Binding an acidic face of Orf85 with an antibody

How does an antibody hold a surface where carboxylates, which are costly to pull away from water, lie beside aromatic rings? That was the problem posed by this site on Orf85.

Target: MKVKLFEESASKYLEDAINDFLEKEGPLTIEKIKYQVTPWDMGDSGLAFSALMIYEKYDRDEMNYEFKDVIDE

Starting antibody Fv: VH: QVQLVQSGAEVKKPGSSVKVSCKASGYTFSVYGISWVRQAPGQGLEWMGRIILHYGTTNYAQKFQGRVTITADKSTSTAYMELSSLRSEDTAVYYCARNKHDFEQRIVLGYWGQGTTVTVSS VL: QSVLTQPPSASGTPGQRVTISCSGSSSKIGKRGINWYQQLPGTAPKLLIYDDDERDRGVPDRFSGSKSGTSASLAISGLQSEDEADYYCAAYDYHLEALVFGGGIKLTVL

A model of the two together, with the target as the first chain:
């Protein structure tokens, strides 16, 4: 099980970052995404748009192997 | 007012190192990315790398991986770029530049230092 | 490899509208927005346009950006002699985690 934290200055940039991560990492299973918008006074954005993704990476052949074993039994 | 002031021009011999400073003012230093961009005489712009202190992240262009080190000192609001094993083709103007938006994965260079000329000659 | 291609030069006369182009190797390179930088002779670059078409603060509205597919354009209307400069497009490449500049285009005002 792995986690990835995303934080961006706008919701559009957060969406883009998440989608780019999914594209780069290839096959994975998203277990949970926690989304939060909080005040941010350290810079110009005013708001921090964050997401914590909890996920598992898998090989497609490993998923098929595991699923095949269950079904064949 | 955002301001980036760089250290003065340098003349270096091949095989040596150079460390250029970039002193920032007018904003919260640690939460904006600082990039380093160089420009050889008569040539285009070339991004070298960046640092964001708040996240403890650095990224380097593949071309400079292993030769460039970008650091920063929050207490002095100063970023540094060190380039080692200098060659004549490293002769260029070196710019520091601050990202336009505070925290953001992408790079948009909204504010630029005045540039530092580094000359590498035997 | 992500590549941004610009013609090496362009020219125009005062008052003319000129368009400077930038072509990406794929639409993914410009997915996170194309930026434009102006570099006047002997000076540091300056941000003009970000996110394809957003002008930075203080940039005159005669500068405009657009993007279609893998191509981006910077349009300059009412061309002035002080617009003679080098113009660079740039994009963030997520896979390289790097900023990529085009080769730059020298605009001459005749």
């Amino acid at each position: 099980m792995k986690v990835k934290l995303f934080e961006e200055s706008a919701s559009k940039y957060l969406e883009d970052a998440i989608n780019d991560f999914l594209e780069k990492e290839g096959p994975l299973t998203i277990e949970k995404i926690k989304y939060q918008v909080t005040p941010w006074d350290m810079g110009d954005s005013g708001l921090a748009f964050s997401a914590l993704m909890i996920y598992e990476k898998y090989d497609r052949d490993e998923m098929n192997y595991e699923f095949k074993d269950v079904i064949d039994e | 007012q955002v301001q980036l002031v760089q250290s003065g021009a340098e003349v270096k011999k091949p095989g040596s190192s150079v460390k250029v400073s970039c002193k920032a003012s007018g904003y919260t230093f640690s939460v904006y990315g600082i990039s380093w961009v160089r420009q050889a005489p008569g040539q285009g712009l070339e991004w070298m790398g960046r640092i964001i202190l708040h996240y403890g992240t650095t990224n380097y262009a593949q071309k400079f991986q292993g030769r460039v080190t970008i650091t920063a000192d929050k207490s002095t609001s100063t970023a540094y770029m060190e380039l080692s094993s200098l060659r004549s083709e490293d002769t260029a103007v070196y710019y520091c530049a601050r990202n336009k938006h505070d925290f953001e994965q992408r790079i948009v260079l909204g504010y630029w230092g005045q540039g530092t000329t580094v000359t590498v000659s035997s | 490899q992500s590549v941004l291609t610009q013609p090496p030069s362009a020219s125009g006369t005062p008052g003319q509208r000129v368009t400077i182009s930038c072509s990406g190797s794929s639409s993914k390179i410009g997915k996170r927005g194309i930026n434009w930088y102006q570099q006047l002779p002997g000076t540091a670059p300056k941000l003009l346009i970000y996110d394809d078409d957003e002008r930075d603060r203080g940039v005159p509205d005669r500068f405009s950006g657009s993007k279609s597919g893998t191509s981006a354009s910077l349009a300059i209307s009412g061309l002035q002699s002080e617009d003679e400069a080098d113009y660079y497009c740039a994009a963030y490449d997520y896979h390289l985690e790097a900023l990529v500049f085009g080769g730059g285009i020298k605009l001459t005002v005749l």

Every structure and binding outcome here was computed, and none was measured. H: and L: mark the antibody's heavy and light chains, unprefixed residues are the target's, and numbering is sequential along each chain. Each design was compared with the template, the best design up to that point.

1. With H:valine 31 to glycine, H:tyrosine 32 to threonine and L:arginine 32 to lysine, the modelled complex seemed more loosely bound. These mutations lay in CDR-H1 and CDR-L1, but neither this design nor the start could be placed reliably on the target, so contacts offered no explanation.

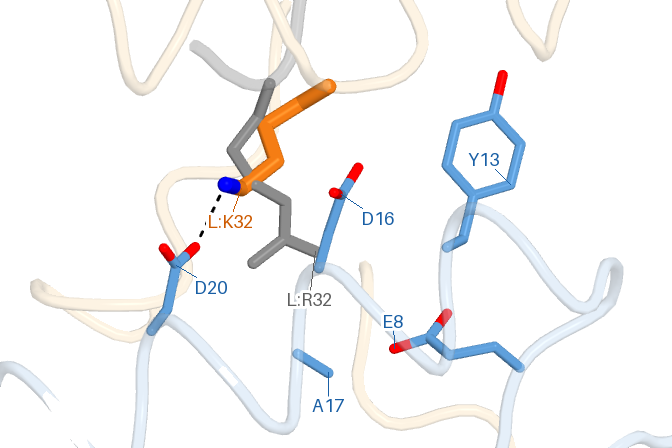
L:arginine 32 to lysine, with the old side chain gray, the new one orange, and target residues including Asp16 and Asp20 blue. These views use one predicted model apiece and draw its polar contacts as dashes; the text follows the consensus of the predictions, so the two can differ.

2. From what the model said, H:phenylalanine 103 to tyrosine, H:arginine 106 to tyrosine and L:glutamate 97 to aspartate likely diminished binding. With these changes in CDR-H3 and CDR-L3, the antibody's placement was still uncertain, and the start remained the template.

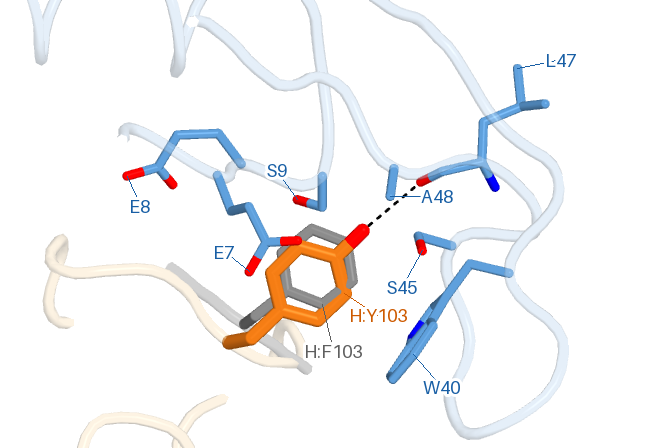
H:phenylalanine 103 to tyrosine, with target Glu7, Glu8 and Trp40.

3. The H:glutamate 104 to serine design was compared with the template, and its predicted binding was judged far better. The antibody now had a well-defined position, with this CDR-H3 serine hydrogen bonded to Glu8. Glutamate had probably been repelled by that carboxylate, whereas a small hydroxyl could donate to it. This became the template.

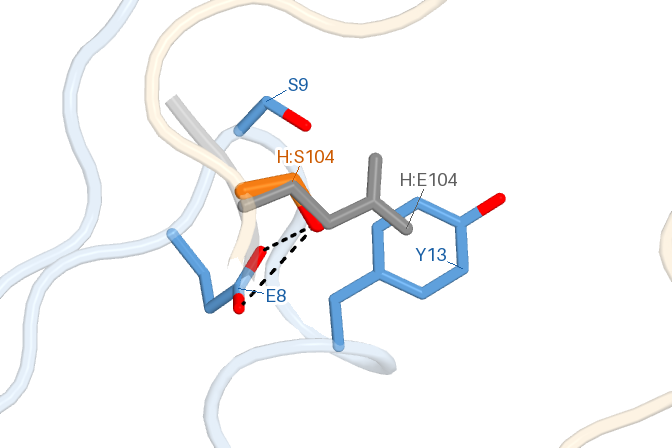
H:glutamate 104 to serine, with target Glu8, Ser9 and Tyr13.

4. The form carrying H:tyrosine 32 to glycine, H:serine 104 to glycine and L:arginine 32 to lysine was predicted to grip less tightly. In the template, H:Tyr32 hydrogen bonded to Asp44, H:Ser104 to Glu8, and L:Arg32 paired with Asp16 and Asp20. The new design could not be placed with confidence, and no mutation could be blamed alone.

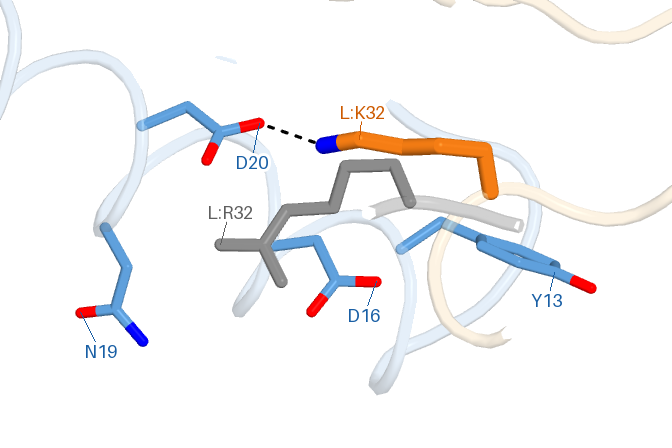
L:arginine 32 to lysine, with target Tyr13, Asp16 and Asp20.

5. So here was the deal with H:arginine 106 to serine, H:isoleucine 107 to leucine and L:histidine 95 to serine: predicted binding was worse. H:Arg106 had lain against Tyr13 and formed a salt bridge with Asp16, while serine only grazed Glu8 and Tyr13, perhaps too short to cover that surface. The hydrogen bond from the backbone of L:His95 to Lys24 also went. Neither residue at H:107 made lasting contact.

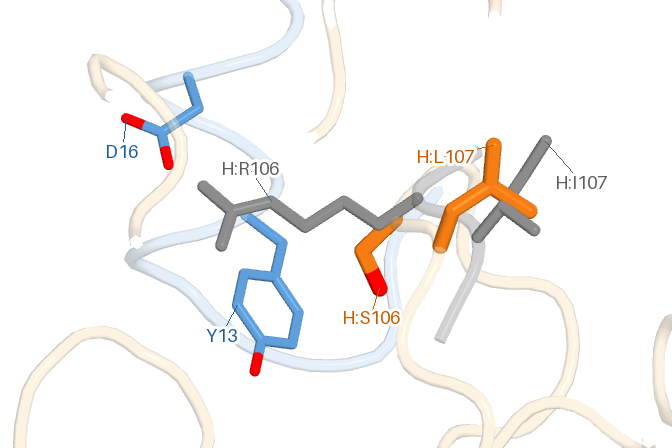
H:arginine 106 to serine and H:isoleucine 107 to leucine, with target Tyr13 and Asp16.

6. According to the prediction, the design with H:aspartate 102 to proline and L:lysine 31 to arginine bound better than the template. H:Asp102 had hydrogen bonded to Trp40, Ser45 and the Asp44 backbone; proline instead rested against Ser9 and Trp40. Shedding a negative charge and stiffening CDR-H3 may have outweighed the lost bonds. L:Arg31 kept the lysine's salt bridge with Glu23. Both mutations were carried forward, their contributions unseparated.

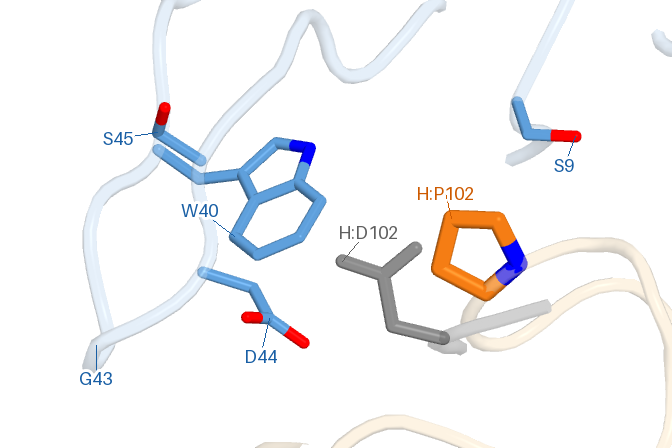
H:aspartate 102 to proline, with target Ser9, Trp40 and Asp44.

7. With H:tyrosine 27 to glycine and L:arginine 32 to aspartate, the modelled complex seemed more tightly bound. The light-chain contacts did not explain this, since salt bridges with Asp16 and Asp20 gave way to a like charge beside them. H:27 only brushed Asp44 before and after, but neighbouring H:Thr28 gained a hydrogen bond to Asp44, possibly because glycine let CDR-H1 adjust. The backbones of H:Phe103 and Glu8 also paired. This became the template.

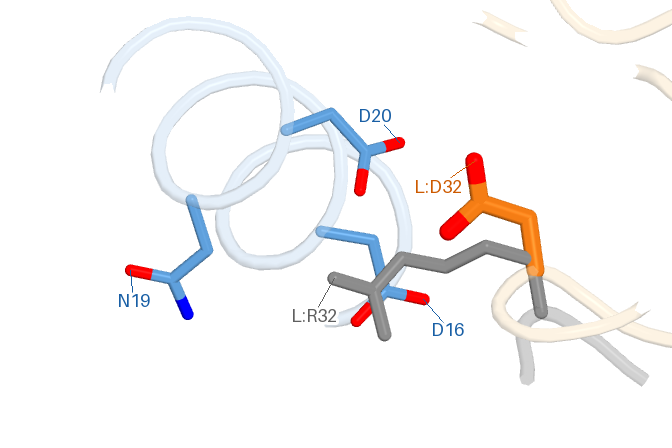
L:arginine 32 to aspartate, with target Asp16, Asn19 and Asp20.

8. By the model's account, H:tyrosine 55 to leucine, L:arginine 31 to lysine and L:aspartate 32 to tyrosine likely diminished binding. In CDR-H2, leucine lacked the hydroxyl to keep a hydrogen bond to Glu7. L:Arg31 had reached Asp20 and Glu23, but lysine reached only Glu23. L:Tyr32 settled against Asp16 and Asp20, while H:Thr28 lost contacts with Asp44.

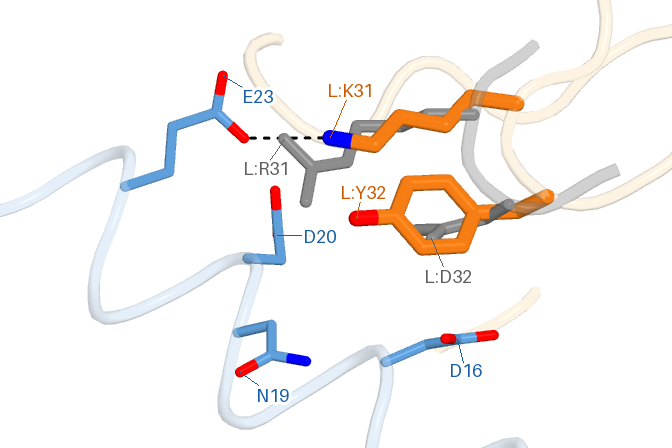
L:aspartate 32 to tyrosine and L:arginine 31 to lysine, with target Asp16, Asp20 and Glu23.

9. The design with H:tyrosine 55 to leucine and L:aspartate 32 to tyrosine was set against the template, and its computed binding was judged worse. Keeping L:Arg31 was therefore not enough. Although L:Tyr32 hydrogen bonded to Asp20, H:55 again lost its bond to Glu7, and H:Thr28 lost a bond to Asp44.

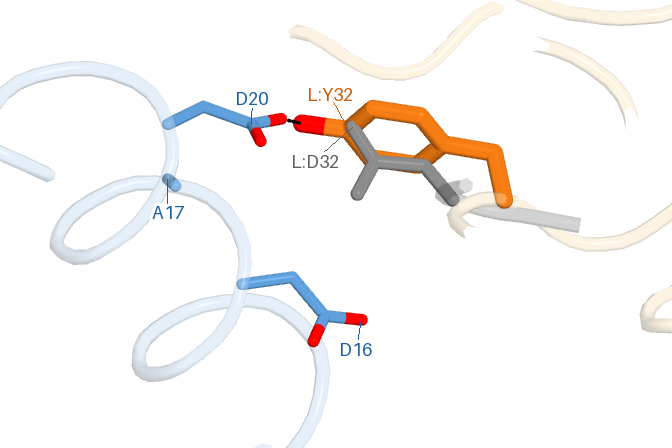
L:aspartate 32 to tyrosine, with target Asp16, Ala17 and Asp20.

10. The form with L:arginine 31 to lysine and L:aspartate 32 to tyrosine was expected to grip less tightly. Lysine retained the salt bridges with Asp20 and Glu23, and tyrosine bonded to Asp20, yet H:Thr28 again lost contacts with Asp44. L:Tyr32 was common to designs 8 through 10, which made it a suspect, although it was not tested alone.

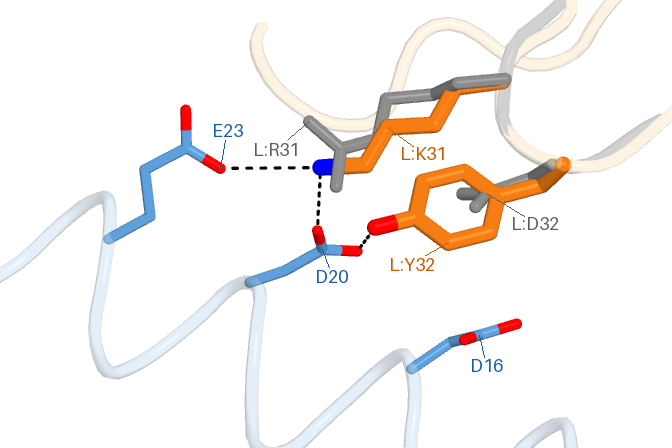
L:arginine 31 to lysine and L:aspartate 32 to tyrosine, with target Asp16, Asp20 and Glu23 and the old binder overlaid on the new pose.

11. Here was the story with H:histidine 101 to valine, H:arginine 106 to phenylalanine and L:lysine 28 to histidine: predicted binding was better. Valine stayed against Tyr13 without histidine's hydrogen bond. H:Phe106 gave up the salt bridge with Asp16 but lay across Glu8, Tyr13, Asp16 and Ala17, while L:28 lost its salt bridge with Glu23. Broader packing may have repaid those polar losses. The mutations entered the template together.

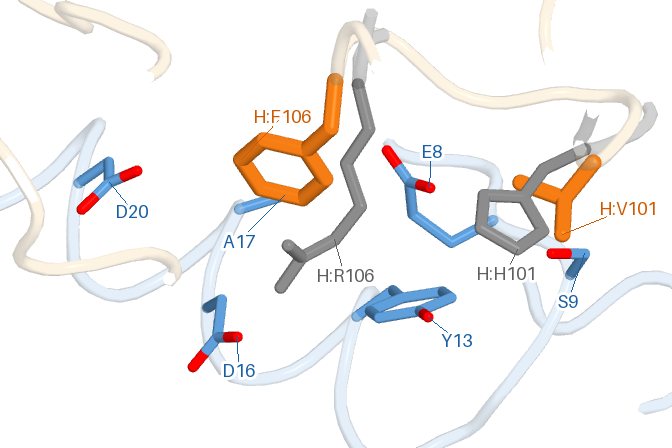
H:arginine 106 to phenylalanine and H:histidine 101 to valine, with target Glu8, Tyr13, Asp16 and Ala17.

12. According to the prediction, the L:aspartate 32 to lysine design bound worse than the template. Aspartate had sat close to Asp16 and Asp20, so charge alone would have favored lysine. But lysine merely skimmed Asp16 and formed no salt bridge. The contacts left the preference for aspartate unexplained.

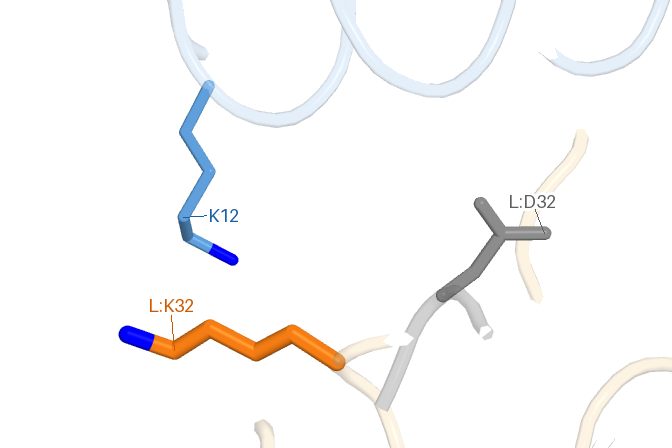
L:aspartate 32 to lysine, with target Lys12 and the old binder overlaid on the new pose.

13. With H:serine 30 to asparagine, H:phenylalanine 103 to histidine and L:aspartate 32 to glutamine, the modelled complex seemed far more loosely bound. Local changes looked too mild to explain that: histidine kept phenylalanine's contacts and added a hydrogen bond to Glu7, glutamine lay against Tyr13, and H:30 lost only a glancing touch of Met42. However, H:Thr28 lost much of its contact with Asp44, and a more polar ring may have suited Trp40 poorly.

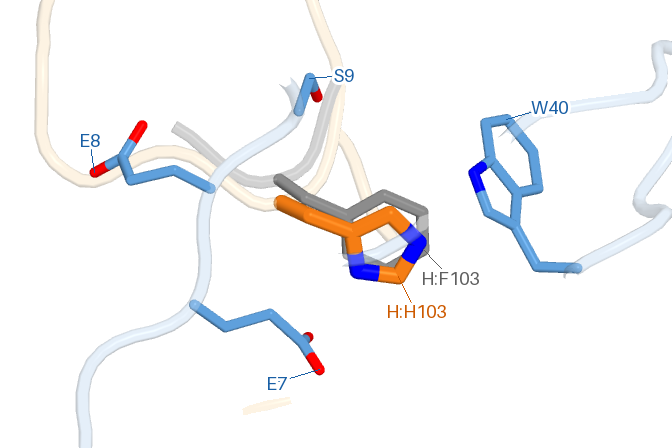
H:phenylalanine 103 to histidine, with target Glu7, Glu8 and Trp40.

14. From what the model said, H:phenylalanine 103 to tyrosine and L:tyrosine 94 to arginine likely diminished binding greatly. H:Phe103 had nestled against Glu7 and Trp40, and L:Tyr94, in CDR-L3, along the helix at Asp20, Glu23 and Lys24. Either mutation could have disrupted a close aromatic fit, but no reliable complex emerged to show which.

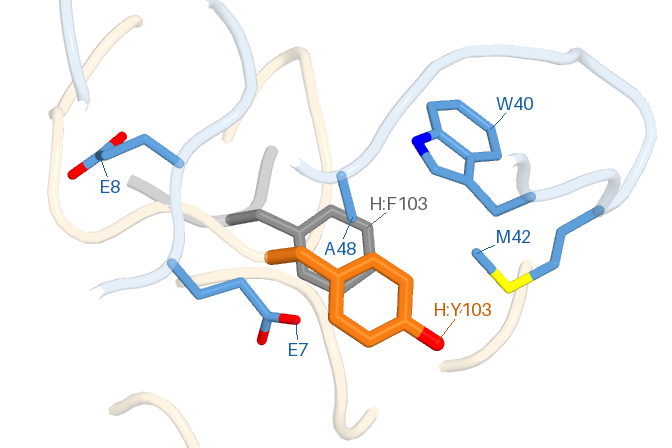
H:phenylalanine 103 to tyrosine, with target Glu7, Trp40 and Met42.

15. The design with H:threonine 28 to isoleucine and H:glutamine 105 to tyrosine was weighed against the template, and its predicted binding was judged far worse. H:Thr28 had hydrogen bonded to the loop at Met42 and Asp44, while H:Gln105 had touched Ala17 and bonded to Glu8 through its own backbone. Isoleucine lacked the hydroxyl and tyrosine may have been too bulky, though this design's uncertain placement left both ideas unconfirmed.

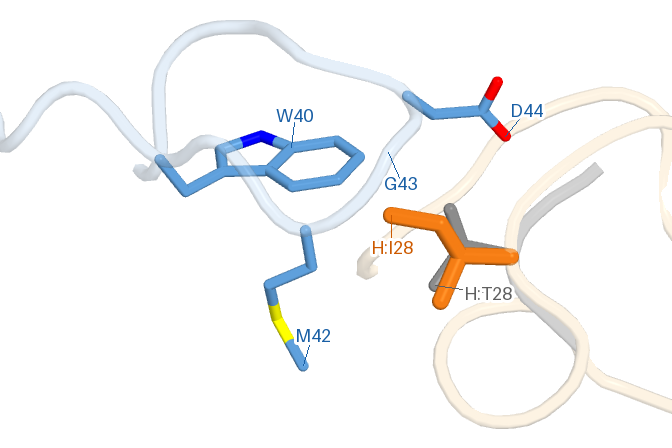
H:threonine 28 to isoleucine, overlaid on the earlier design's pose, with target Trp40, Met42 and Asp44.

Design 11 was the best overall, with a confidently modelled interface and far better predicted binding than the start. It combined the mutations of designs 3, 6, 7 and 11.

Final antibody Fv: VH: QVQLVQSGAEVKKPGSSVKVSCKASGGTFSVYGISWVRQAPGQGLEWMGRIILHYGTTNYAQKFQGRVTITADKSTSTAYMELSSLRSEDTAVYYCARNKVPFSQFIVLGYWGQGTTVTVSS VL: QSVLTQPPSASGTPGQRVTISCSGSSSHIGRDGINWYQQLPGTAPKLLIYDDDERDRGVPDRFSGSKSGTSASLAISGLQSEDEADYYCAAYDYHLEALVFGGGIKLTVL

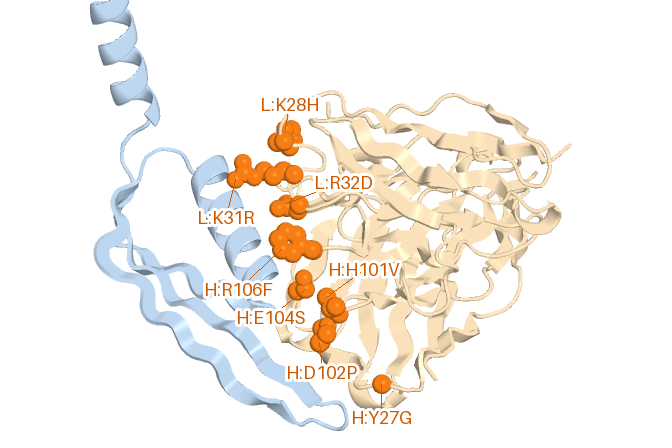
The whole final complex, with the target pale blue, the binder pale orange and side chains that differ from the start as orange spheres.

So what did this target want? The predictions favored an interface centred on an uncharged stretch of CDR-H3. The clearest preference was for a small hydrogen-bond donor at H:104, facing Glu8. Around it, on evidence from combined mutations, they favored nonpolar side chains: H:Val101 and H:Phe106 against Tyr13, and H:Pro102 and H:Phe103 against Trp40.

Farther out, they favored hydroxyl-bearing H:Thr28 and H:Tyr32 at Asp44 and H:Tyr55 at Glu7, with L:Arg31 pairing with the helix's acids and the L:Tyr94 ring lying alongside. They argued against glutamate at H:104 and lysine in place of L:Asp32 and, less directly, against tyrosine at L:32, more polar rings at H:103 and a short side chain at H:106. Acidic as the site was, adding positive charge was no dependable route to tighter predicted binding.